Interviewer: How does the starting minibinder sit on its target, an HTH cro/C1-type domain-containing protein from an unclassified Desulfovibrio?

Target: MDPNLNSAFDILRDKLGTHGAAASYLGMTRDHYCALRNGRAHIPKRTAELIVLKAKAVASQEQSVSNSSDSLEEA

Starting design: SLTFKGAYLEIMPDEGETMLMLAVVLVSPKGKPYRYYRRVKDPNLSLEEIQRLGRENLEAAREFYADDID

Designer: The structures and binding changes here are a model's predictions, not observations. The binder's first strand and the following loop run past target C34, R37, N38 and R40. Its third strand lies along target D31, H32 and H42, while its helix covers target M28, H32, L36 and P44.

Interviewer: Binder R38, on the third strand, forms a salt bridge with target D31. What does R38K do?

Designer: The variant is expected to be a stronger binder and becomes the best design so far. Lysine keeps the charge but only grazes D31, and binder M21 loses target C34, so the contacts don't explain the gain.

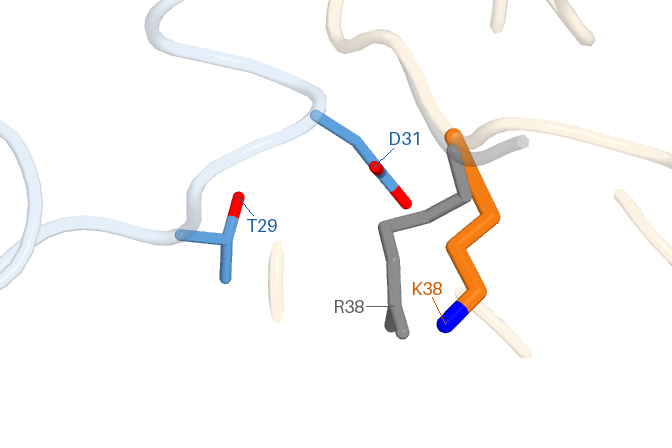
R38K near target T29 and D31, with the old side chain gray, the new one orange and target residues blue. In every panel, a dashed line is a polar contact in that particular model; the description keeps to bonds found in a majority of the models.

Interviewer: And Y34N/R35E? Binder Y34 rests against target H42, while R35 brushes target H32, R40 and A41.

Designer: This is expected to be a stronger binder again, and both substitutions stay. The new residues keep those contacts. Binder Y65 gains packing against target H32, though binder P13 loses its backbone bond to target N38. Removing a positive charge near target R40 may help, but neither substitution is isolated.

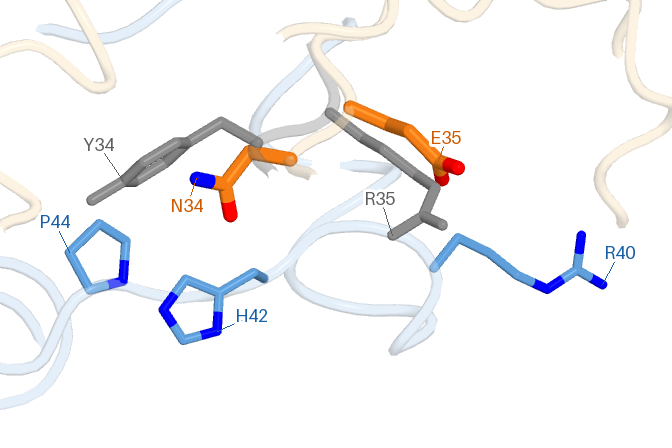
Y34N/R35E with target R40, H42 and P44.

Interviewer: What about Y36L/Y37F? Binder Y36 leans on target H32. Y37 contacts target H32, A35, R40 and A41, with hydrogen bonds to H32 and R40's backbone.

Designer: The variant is expected to be a much weaker binder, with no reliable placement on the target. Losing either the ring at 36 or the hydrogen-bonding hydroxyl at 37 could be responsible.

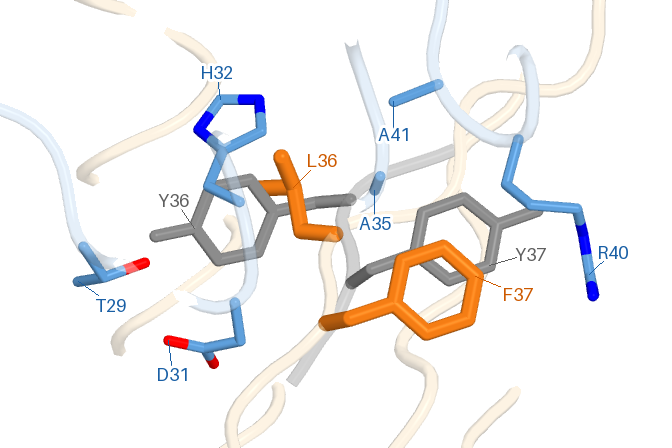
Y36L/Y37F with target T29, D31, H32, A35, R40 and A41.

Interviewer: K38R/D67V restores the arginine near target D31 and replaces binder D67, a loop residue paired with target R46.

Designer: That is expected to be a far weaker binder, and its pose is uncertain. The starting design accommodates R38, so suspicion falls on valine, which cannot form the salt bridge, though it isn't tested alone.

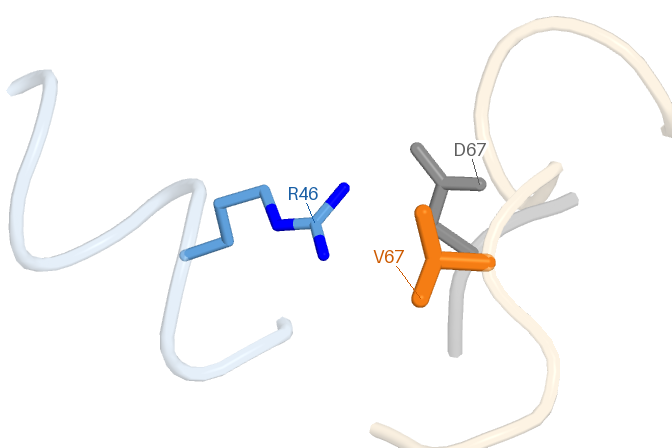
D67V beside target R46.

Interviewer: Binder M12, on the first strand, nestles against target C34, A35 and R40. How does M12W fare?

Designer: It is expected to be a much weaker binder. Tryptophan keeps A35 and R40 but loses C34. Binder E10 and I11 lose their bonds to target R40, and binder E15 its salt bridge to target R13. The rigid ring probably displaces a strand that flexible methionine lets settle.

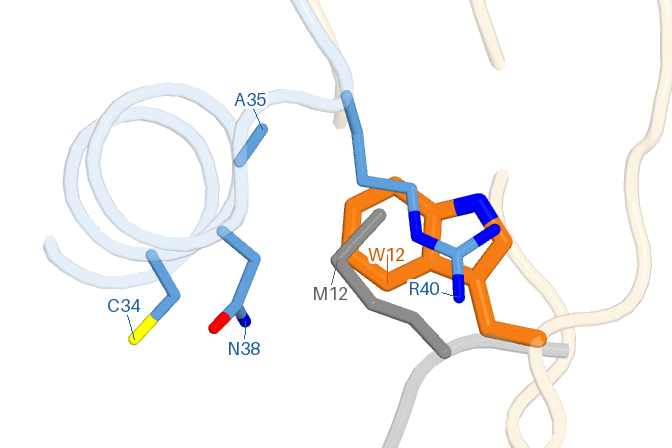
M12W with target C34, A35, N38 and R40.

Interviewer: And K38Q/F64R? Binder K38 grazes target D31, and F64, on the helix, covers target M28, H32 and P44.

Designer: We expect a far weaker binder, without a dependable pose. Arginine would put charge on a largely nonpolar patch, while glutamine removes charge near D31. Either could hurt.

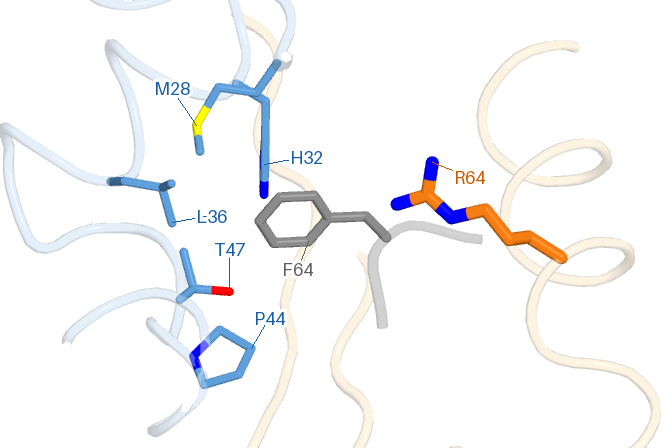
F64R laid onto the earlier pose, with target M28, H32, L36, P44 and T47.

Interviewer: What about D14V/E15N? Binder D14 touches target C34 and pairs with R37, while binder E15 bonds to target R13 and H19.

Designer: This too is expected to be a much weaker binder, and the model cannot place it confidently. Removing both acids plausibly leaves those target arginines without partners.

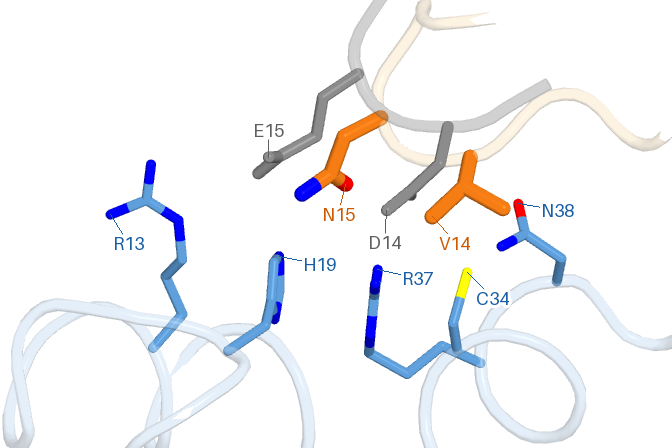
D14V/E15N laid onto the earlier pose, with target R13, H19, C34, R37 and N38.

Interviewer: M12L/F64W changes binder M12, against target C34, A35 and R40, and binder F64, against target M28, H32 and P44.

Designer: A far weaker binder is expected, with no settled pose. Both positions stay hydrophobic, so shape may be the issue: leucine branches, and tryptophan is bulkier. Their effects can't be separated.

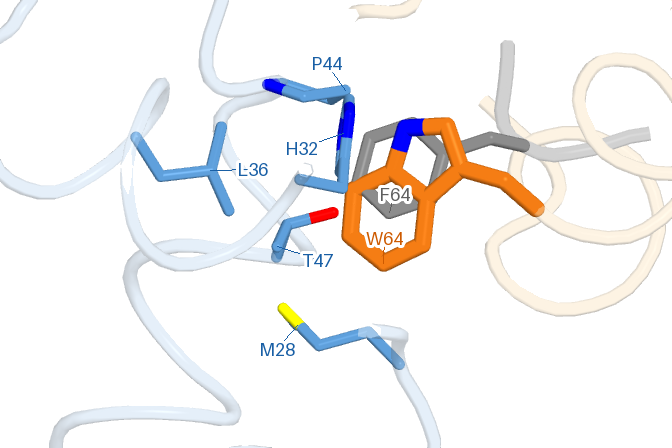
F64W with target M28, H32, L36, P44 and T47.

Interviewer: And P33E/Y36F? Binder P33 has no lasting target contact, and Y36 leans on target H32.

Designer: The variant is expected to be a stronger binder and becomes the best design so far. F36 still meets H32, so the hydroxyl seems dispensable, and binder F64 trades target P44 for L36. E33 makes no consistent contact, although its charge might suit this arginine-rich site. The credit belongs to the pair.

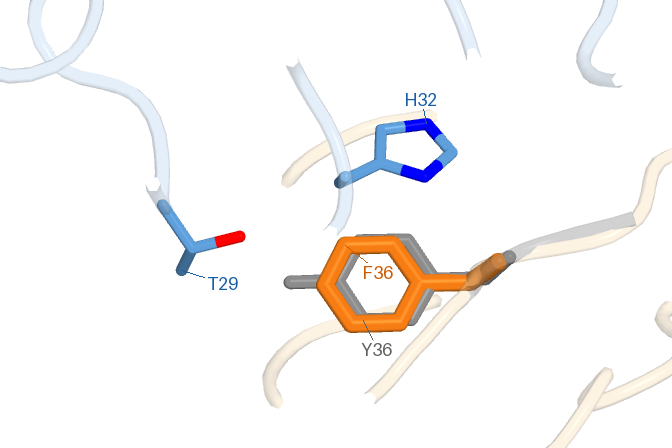
Y36F with target T29 and H32.

Interviewer: F36Q/D68I replaces that ring against target H32, along with binder D68, a loop residue that hydrogen-bonds to target H42 and touches P44.

Designer: It is expected to be a much weaker binder, of uncertain placement. Glutamine lacks the ring, and isoleucine's side chain cannot hydrogen-bond, so there are two possible causes.

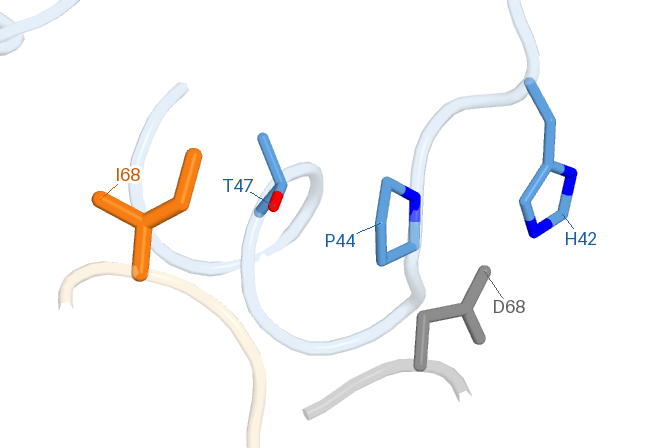
D68I laid onto the earlier pose, with target H42, P44 and T47.

Interviewer: What about F36Q alone, changing just that contact with target H32?

Designer: Again a far weaker binder is expected, with no trustworthy pose. This substitution could account for the previous result by itself, leaving D68I's effect unknown. H32 appears to favor an aromatic neighbor.

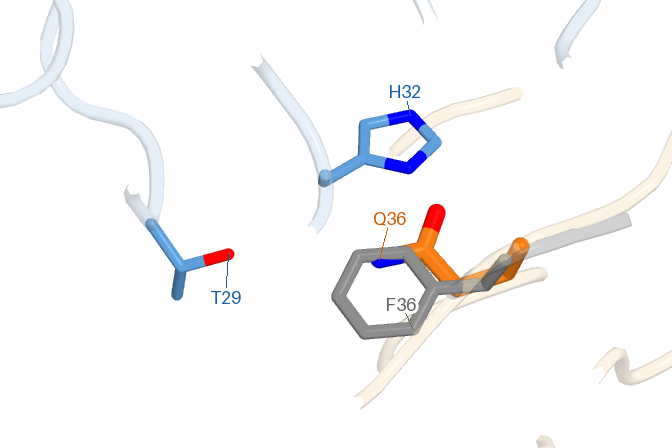
F36Q with target T29 and H32.

Interviewer: And R62L/D68Y? Binder R62, on the helix, has no regular target contact, while D68 meets target H42 and P44.

Designer: The variant is expected to be a much weaker binder and lacks a reliable pose. Tyrosine may be too large for the aspartate's place, but R62L could also affect the binder's own helix.

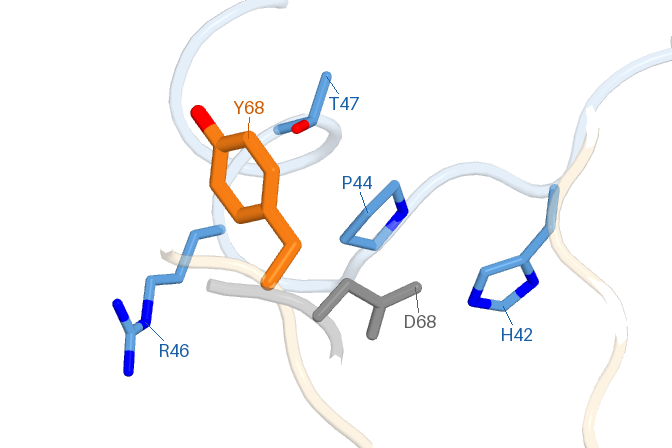
D68Y with target H42, P44, R46 and T47.

Interviewer: E10D/D14N alters binder E10, salt-bridged to target R40, and binder D14, which now engages target C34, R37 and N38.

Designer: We expect a far weaker binder, with its position unresolved. Though conservative, the substitutions could cost two salt bridges, one through shorter reach and the other through lost charge.

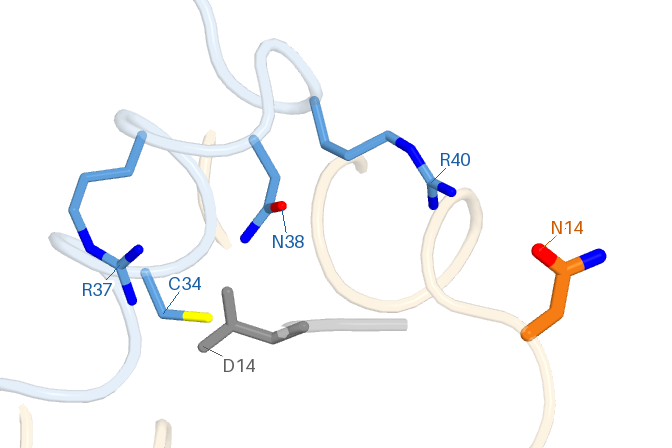
D14N laid onto the earlier pose, with target C34, R37, N38 and R40.

Interviewer: What about E10W/Y65N? Binder E10 pairs with target R40. Y65, on the helix, contacts target H32 and P44, hydrogen-bonding to H32 and the backbone of H42.

Designer: That is expected to be a much weaker binder, with no convincing pose. Tryptophan cannot form the salt bridge, and asparagine is probably too short to replace the tyrosine.

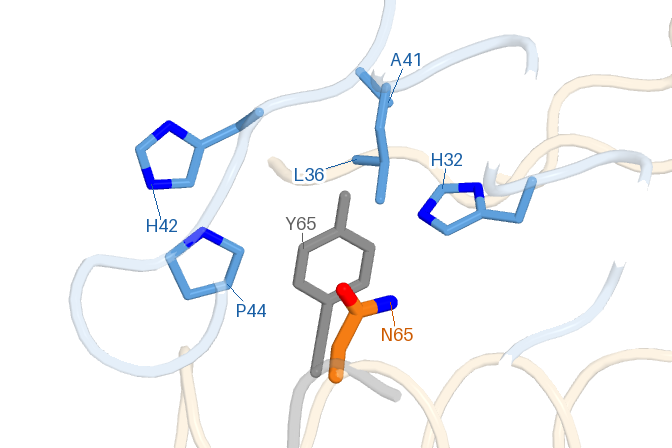
Y65N laid onto the earlier pose, with target H32, L36, A41, H42 and P44.

Interviewer: Binder E35 only skims target H32 and A41. What does E35S do?

Designer: It is expected to be about as strong a binder, and E35 stays. Serine makes the same faint contacts, suggesting that this position needs no negative charge.

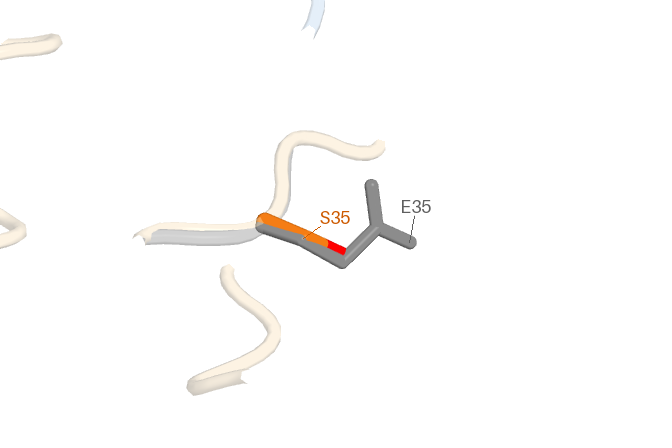
E35S, with no target residue close enough to be drawn.

Interviewer: And K38N, replacing the binder lysine that grazes target D31?

Designer: A far weaker binder is expected, and no pose is dependable. Lysine and arginine can both serve here, so a long, positive side chain near D31 may matter more than the slight contact suggests.

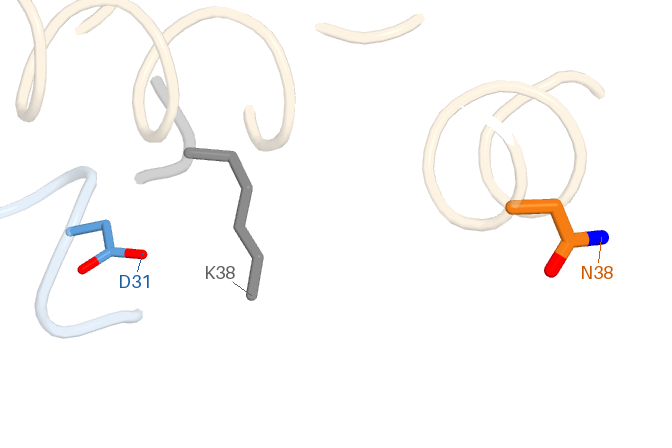
K38N laid onto the earlier pose, with target D31.

Interviewer: E10H/Y65F changes the binder's partner for target R40 and its tyrosine against target H32, H42 and P44.

Designer: This is expected to be a much weaker binder, again without a secure placement. Phenylalanine keeps the ring but lacks the hydroxyl, while histidine removes the acid. Either loss could explain it.

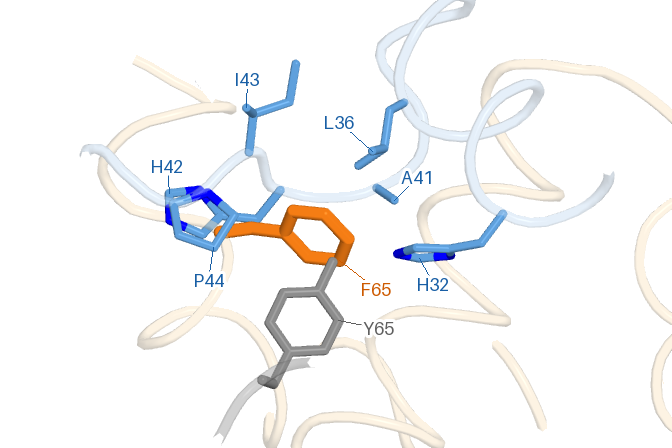
Y65F laid onto the earlier pose, with target H32, L36, A41, H42, I43 and P44.

Interviewer: What about D14M/E35Y? Binder D14 engages target C34, R37 and N38, and E35 skims target H32 and A41.

Designer: We expect a far weaker binder, whose pose is doubtful. Methionine cannot pair with R37, the likelier problem, though tolerating serine at 35 doesn't guarantee room for tyrosine.

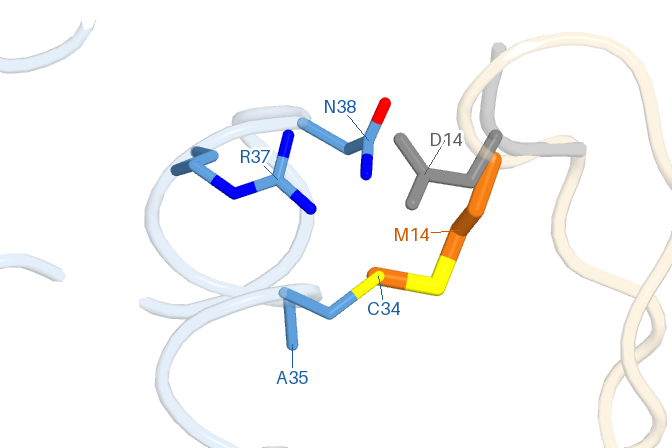
D14M laid onto the earlier pose, with target C34, A35, R37 and N38.

Interviewer: And E10F/D14E, changing the binder acids paired with target R40 and R37?

Designer: It is expected to be a weaker binder. E14 keeps the contacts with target C34, R37 and N38. F10 lies against R40 without a salt bridge, and binder I11 loses its backbone bond there. Other contacts shift both ways, but the loosened hold on R40 is the likeliest cause.

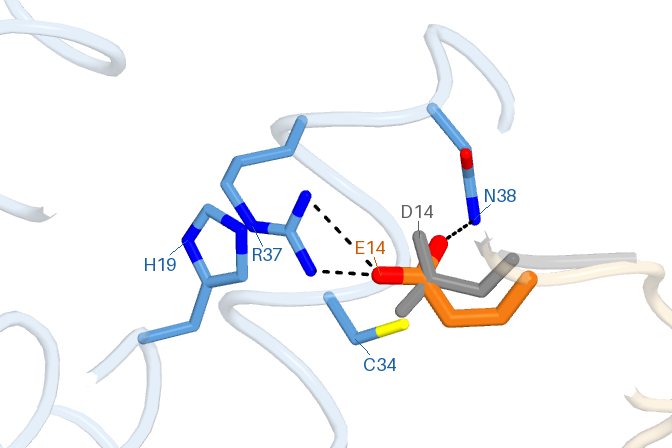
D14E with target H19, C34, R37 and N38.

Interviewer: Which design comes out best overall?

Designer: The one carrying P33E/Y34N/R35E/Y36F/R38K. It has a confidently predicted interface and is expected to be a much stronger binder than the start.

Final design: SLTFKGAYLEIMPDEGETMLMLAVVLVSPKGKENEFYKRVKDPNLSLEEIQRLGRENLEAAREFYADDID

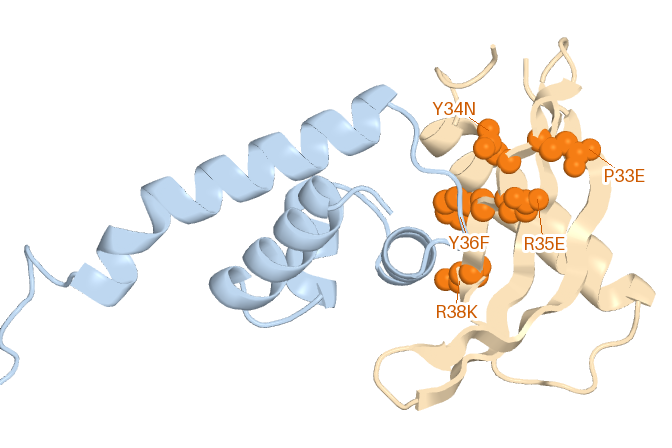
The final complex, with the target pale blue, the binder pale orange and side chains that differ from the start as orange spheres.

Interviewer: What does this target want from a binder?

Designer: The predictions favor acids at binder positions 10, 14 and 67, facing target R40, R37 and R46, with E15 and D68 bonding to target H19 and H42. They favor aromatics around target H32: binder F36 and F64 for packing, and Y37 and Y65 for hydrogen bonds as well. Much of this rests on paired substitutions, so individual roles remain inferences.

Single substitutions give clearer guidance. The predictions favor flexible methionine at binder 12 against target C34 and A35, a ring at 36, and lysine at 38 near target D31, while 35 accepts glutamate or serine. They argue against a bulky ring at 12, a polar amide at 36 and a short, neutral side chain at 38.